# Nanobody mutants against the chaperone protein EcpD

Target, EcpD from Gammaproteobacteria: MTRSLYRFTFMPQITRTARRWAALSLCLMSFASTHASASVTLLGNRVIYPAEAREKTLQFTNDDGTPALIQIWLDINNPKSTPENADAPFIASPQIFRMNPHSGQMVRLSFVGQPLPRDRESLFYLNFLQVPAVRQTDSDKNKLLLVVTNRLKVFYRPAGLAGDANHVIDRLSLRQAGNALHVDNPTGYYANVSQAAILSGAKRTVIPQADLIPPFSQASWPVNGEVRQVALRVINDYGVEITRTLSVAR

Starting nanobody (both chains numbered sequentially): QVQLVESGGGLVQAGGSLRLSCAASGRTYLVAVVGWFRRAPGKEREFVATIALYDGAAFYTDSVKGRFTISRDHAKNTVSLQMNSLRPEDTAVYYCAARSLVPPSTRQEEYSYWGQGTRVTVSA

Predicted structure:
């Protein structure tokens, strides 16, 4: 309905603009919380660790106007991991550090484990905890300690894998058997599927079970009815979603 | 993997002072934060003070601010709680606790390692 442009899903009701001072104070609190909590980032949003490398340098950036304390640990696949039970075979140096406002920090990541398969990627996770530094004038011991935990994929990647990690989506194949859509990843790379949607004419139906597909593996996703085309989104090495429409084989 | 041992408890008259110590041993690199908690007779254990070992940031419950000081000694792997101007209501068993994550916490369930406690009695 376009009679009132102010009622779009983008809230064209913005022209009803009750710029009330009371709402402003509530919004300011919300904005402050949102902006302050997650301003330290790792360049690239993921780590590609070449298997032949003695170390990989990670670049952290604090774009916030306040100092932050950072703590790093790595795990194999435990979203509830802690430094106490961190089990991935990597050393991060430094593991705990302070970042001044608007500063950068390099962290060296080194693999120290037993040999891993050379025909495929291995997956681990890097966690980093961001803690705002407390100042005397800003510290109220009872009020605010915002803690942000970030969890990133680490791909341990051997040299000489066939194909190209950024084009894994072009190697995936789809086949339907009954009420299951089978997606084959014939590559030595993880297929970072972020979304899959069934296309039927103008209709688009998301497959909620679509997820990461390991190297040399097949995923099976439940579907209803005949599926002829699927739009896949796959995240590349740079954190960019690449989209392709794939035909489903019989 | 981490052991904590408290010392320095005892009997003192109101207005007096005591210094509690918490010595850490074992895998002490896992000790990022140390907290002091206390349990008064008939009450639940409550937060007293905490210190982040990396930067020395310290936090106190309101009833002890200005009277208690938490401090660290990196060389000895110890944390101390200096308790001045003691009151009868400070009577409790005091526990040292440690946390492997760097943010300080006032919540006892966030501490993984605990000492056995040391008794402090403040007489009127």

Every structure and outcome here was predicted by computation, and none was measured in the lab.

## Ser100Asn

This mutant ranked worse than the starting design and was dropped. Ser100, in the binder's CDR3 loop, had hydrogen-bonded to target Glu84 and made a backbone hydrogen bond to target Gln71. The larger asparagine may have fitted poorly, but the mutant could not be placed reliably enough to tell.

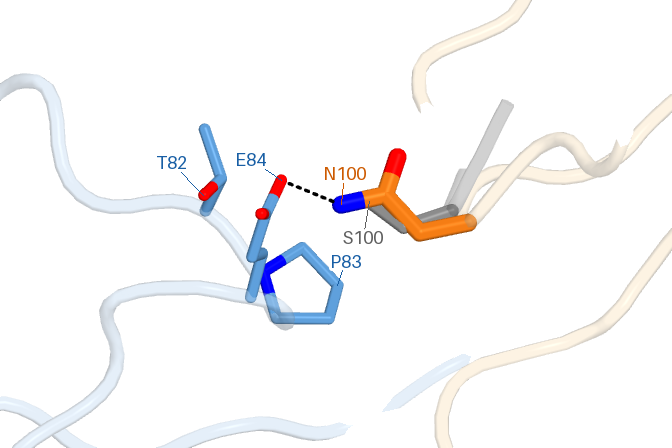
Ser100Asn beside target Thr82, Pro83 and Glu84, with the old side chain gray, the new one orange and the target blue. Throughout, dashed lines are the polar contacts of just the one model drawn; the text counts only contacts that most of the models share.

## Tyr54Ile, Asp55Ala and Val102Ser

Predicted binding was reduced, so the starting design stayed. In CDR2, Tyr54 had rested against target Leu69 and Ile96, while Asp55 only grazed target Arg98. CDR3's Val102 had covered the same hydrophobic pair and target Gln71. A small, polar serine probably covered that patch less well, though the binding mode was uncertain and no mutation could be singled out.

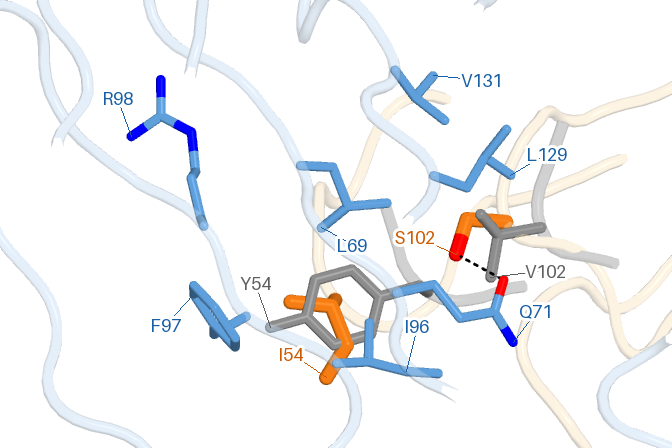
Val102Ser and Tyr54Ile near target Leu69, Gln71, Ile96 and Phe97.

## Tyr54Met, Phe59Leu and Val102Trp

This mutant also scored below the starting design and was discarded. It removed the aromatic rings of binder Tyr54 and Phe59, the latter from beside target Lys141. Tryptophan may have been too bulky at position 102, where the binder lay close enough for a backbone hydrogen bond to target Gln71. No dependable complex emerged to check this.

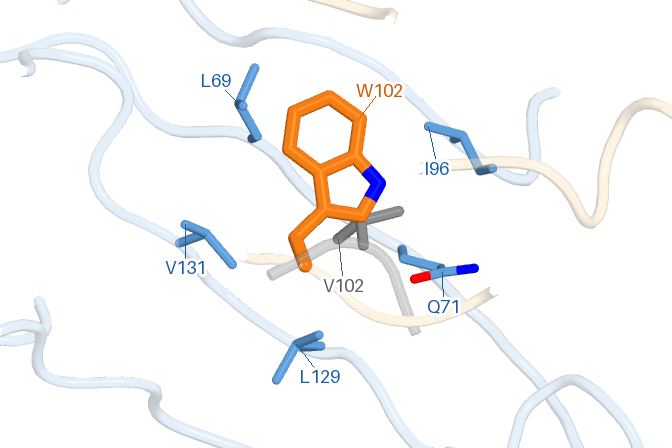
Val102Trp among target Leu69, Gln71, Ile96, Leu129 and Val131.

## Ala52Ile

Predicted binding was greatly improved, and this became the best design so far. Neither alanine nor isoleucine at this CDR2 position made steady contact with the target, so the contacts did not explain the gain. The larger, branched side chain may have supported the binder's own loops.

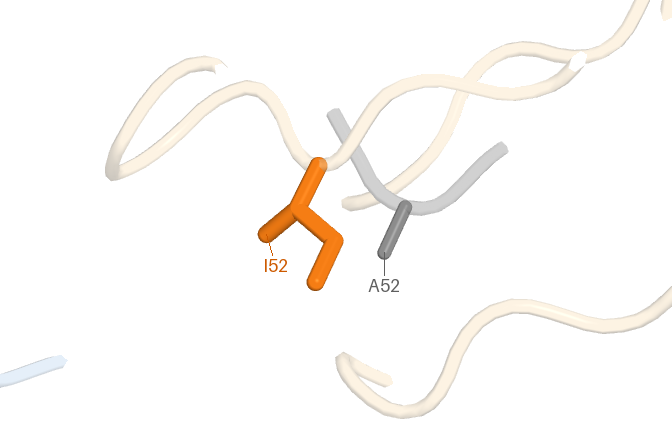
Ala52Ile, with no target residue near enough to draw.

## Ser100Thr, Arg107Thr and Ser112Tyr

These CDR3 mutations were predicted to be very harmful together and were not kept. Binder Ser100 and Ser112 had both hydrogen-bonded to target Glu84, whereas Arg107 had no steady partner on the target. Threonine and tyrosine retain a hydroxyl, but their extra bulk may have crowded the glutamate. The mutant's position on the target was too uncertain to confirm that.

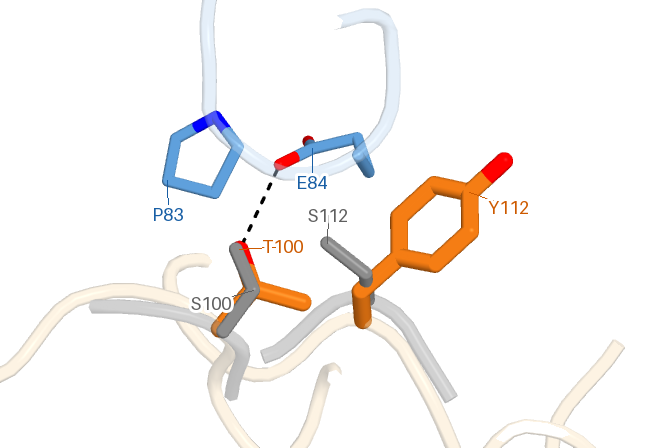
Ser100Thr and Ser112Tyr beside target Pro83 and Glu84.

## Arg27His, Tyr54Gln and Glu110Leu

The mutant ranked worse than the best design so far and was set aside. Binder Tyr54 had spanned target Leu69, Ile96, Phe97 and Arg98, but glutamine kept only Ile96 and Phe97. In CDR1, His27 lost arginine's faint contact with target Glu84. In CDR3, Leu110 brushed target Asp138, and Pro103 left target Val147.

New contacts from binder Phe59 to target Arg135 and Thr137, and a hydrogen bond from binder Ser105 to Asp138, did not compensate. Poorer hydrophobic packing was a plausible cause.

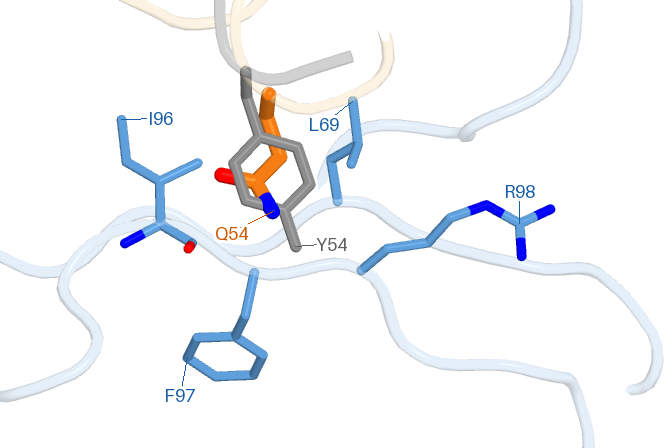
Tyr54Gln against target Leu69, Ile96, Phe97 and Arg98.

## Leu30Ile, Tyr54Ile and Val102Ile

This mutant scored above the best design so far, and all three mutations were carried forward. Binder Ile102 kept valine's contacts, including the backbone hydrogen bond to target Gln71, and also reached target Ile70. Binder Ile54 gave up target Arg98 but held Leu69, Ile96 and Phe97, while its neighbor Asp55 settled against Leu69. In CDR1, Ile30 leaned on target Glu84.

Branched aliphatic side chains seemed to suit the target's hydrophobic strands, although the gain could not be assigned to one mutation.

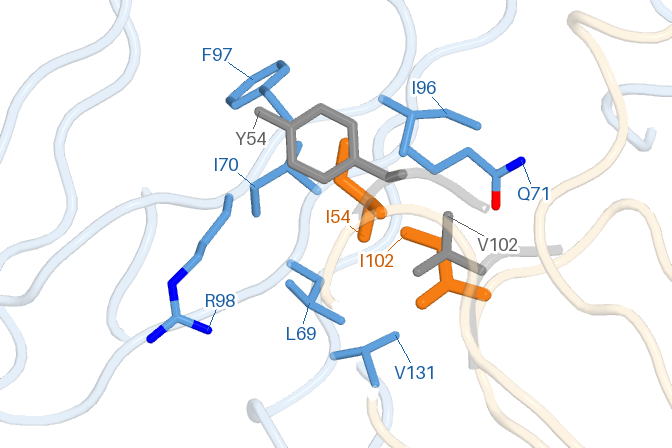
Val102Ile and Tyr54Ile with target Leu69, Ile70, Gln71, Ile96, Phe97 and Val131.

## Thr106Ser

This small CDR3 mutation was predicted to be harmful, so threonine stayed. Neither residue touched the target consistently, leaving the result unexplained by contacts. Threonine's methyl group may have helped to shape the loop.

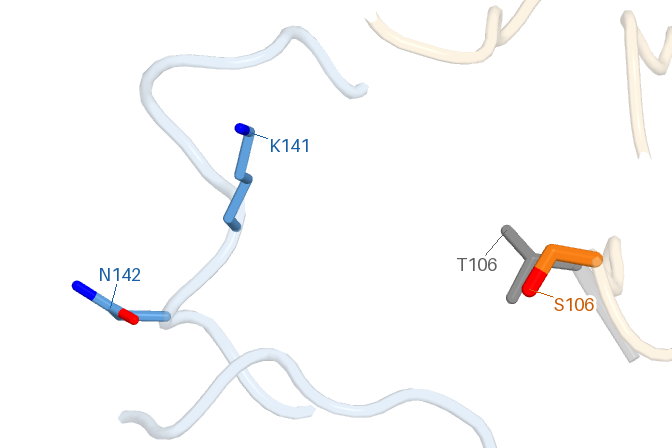
Thr106Ser with target Lys141 and Asn142.

## Phe59Thr, Ser100Thr and Tyr113Met

Predicted binding was sharply reduced, and the mutant was dropped. Binder Phe59 had lightly touched target Val134 and Arg135, while binder Ser100 and Tyr113 had both engaged target Glu84. As with the earlier mutant containing Ser100Thr, no trustworthy complex was obtained. That cast suspicion on threonine's branching at this position, but the mutation was never tested alone.

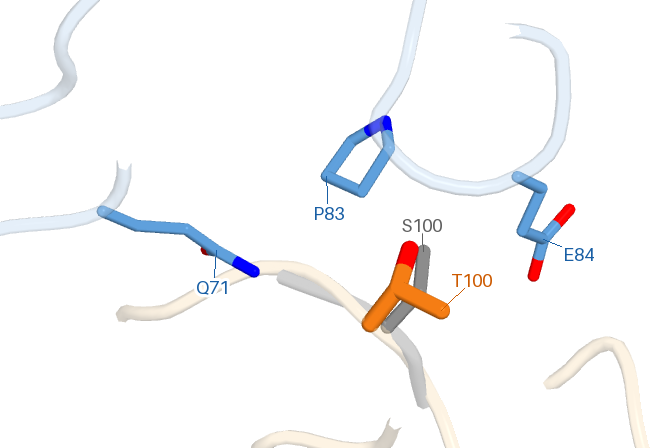
Ser100Thr, laid onto the earlier design's pose, near target Gln71, Pro83 and Glu84.

## Leu101Asn

The mutant ranked far worse, and leucine was retained. Binder Leu101 had nestled against the rings of target Trp73 and Pro83. Asparagine is similar in size but polar, so lost hydrophobic packing was the likely cause, although the mutant could not be positioned with confidence.

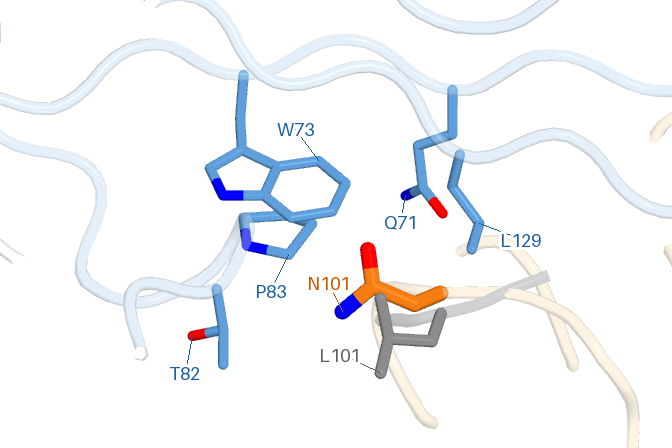
Leu101Asn, superimposed on the earlier design's pose, near target Trp73, Pro83 and Leu129.

## Pro103Gln

This mutant scored far below the best design so far and was rejected. Binder Pro103 had sat against target Leu129, Val131 and Val147. Glutamine kept only Val147, and binder Ile102 lost its contact with target Ile70. Proline probably supplied both a compact nonpolar surface and a rigid backbone that positioned its neighbor.

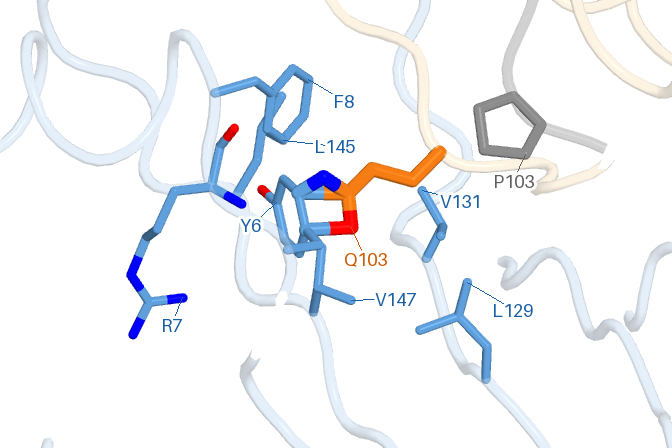
Pro103Gln near target Leu129, Val131, Leu145 and Val147.

## Ile30Leu

Restoring leucine was predicted to be helpful, and this became the best design so far. Binder residue 30 shifted from target Glu84 to Pro83, and binder Phe59 gained packing against target Arg135. The proline ring may be a better partner for an aliphatic side chain than the charged glutamate. The result also suggested that the earlier triple mutant owed its gain to Tyr54Ile, Val102Ile or both.

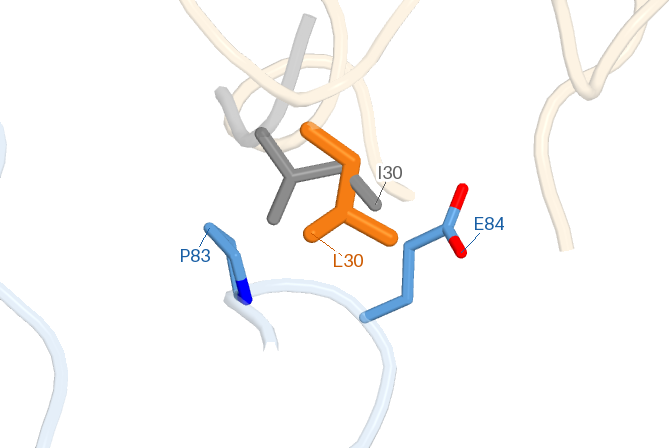
Ile30Leu beside target Pro83 and Glu84.

## Ser100Ala

Predicted binding was essentially unchanged, and the serine design was kept. Alanine lost the hydrogen bond to target Glu84 but still lay against it and preserved the backbone bond to target Gln71. Binder Pro104 also gained contact with target Leu145. The hydroxyl thus appeared dispensable. Together with the asparagine and threonine mutants, this suggested that small size mattered most at position 100.

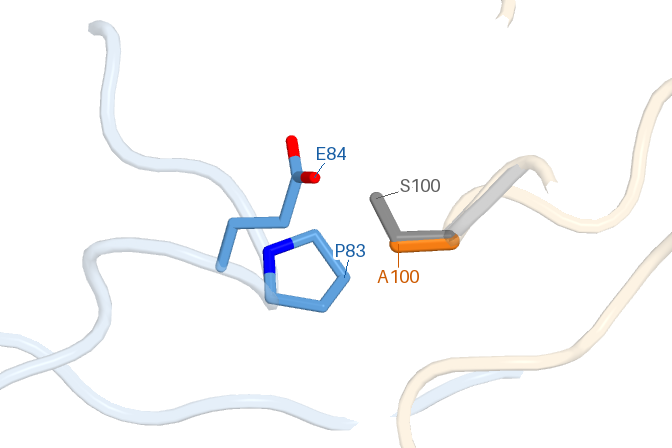
Ser100Ala next to target Pro83 and Glu84.

## Arg27Tyr, Leu30Phe and Ser112Leu

This mutant ranked far worse and was not carried forward. Binder Leu112 replaced a hydrogen bond to target Glu84 with simple packing, and Phe30 touched both target Pro83 and Glu84. Binder residues 27 and 113 lost their light contact and packing, respectively, with Glu84. Elsewhere, binder Phe59 stopped packing against target Arg135, while binder Tyr29 reached target Gln95.

Surrounding a carboxylate with nonpolar groups while removing a hydrogen-bond donor was probably costly, though the mutations were not separated.

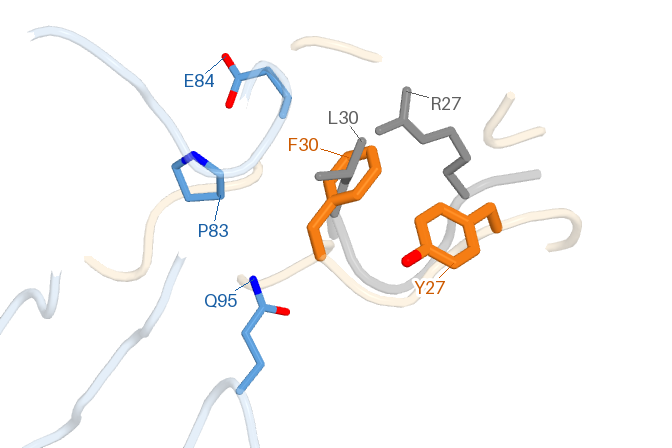
Leu30Phe and Arg27Tyr near target Pro83, Glu84 and Gln95.

## Ala52Ile, Tyr54Ile and Val102Ile together

The best design overall carried these three mutations and ranked far better than the start.

Its sequence: QVQLVESGGGLVQAGGSLRLSCAASGRTYLVAVVGWFRRAPGKEREFVATIILIDGAAFYTDSVKGRFTISRDHAKNTVSLQMNSLRPEDTAVYYCAARSLIPPSTRQEEYSYWGQGTRVTVSA

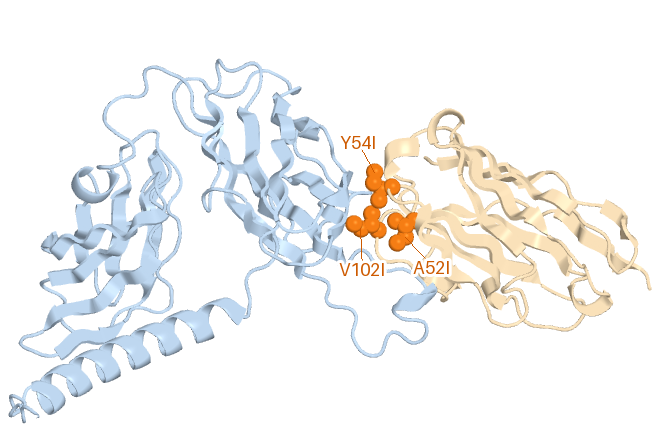
The whole final complex, with the target pale blue, the binder pale orange and the side chains of Ala52Ile, Tyr54Ile and Val102Ile as orange spheres.

Its interface was predicted with confidence and centered on CDR3. There the predictions favored a small residue at binder position 100, leucine at 101 against target Trp73 and Pro83, a medium-sized branched hydrophobic residue at 102 over target Leu69, Ile70 and Ile96, and proline at 103 against target Leu129, Val131 and Val147. Threonine was preferred to serine at binder position 106.

In CDR2 they favored isoleucine at 52, which touched target Leu69 in the final complex, and a hydrophobic residue at 54. Binder Asp55, Ala57 and Phe59, with framework Tyr60, lined target Arg135 and Gln136. Binder Leu30 suited target Pro83, while binder Ser112 and Tyr113 hydrogen-bonded to target Glu84.

The predictions disfavored polar amides at binder positions 100, 101 and 103. On the weaker evidence of combined mutations, they also argued against glutamine at 54, threonine at 100, serine or tryptophan at 102, and bulky replacements for Ser112.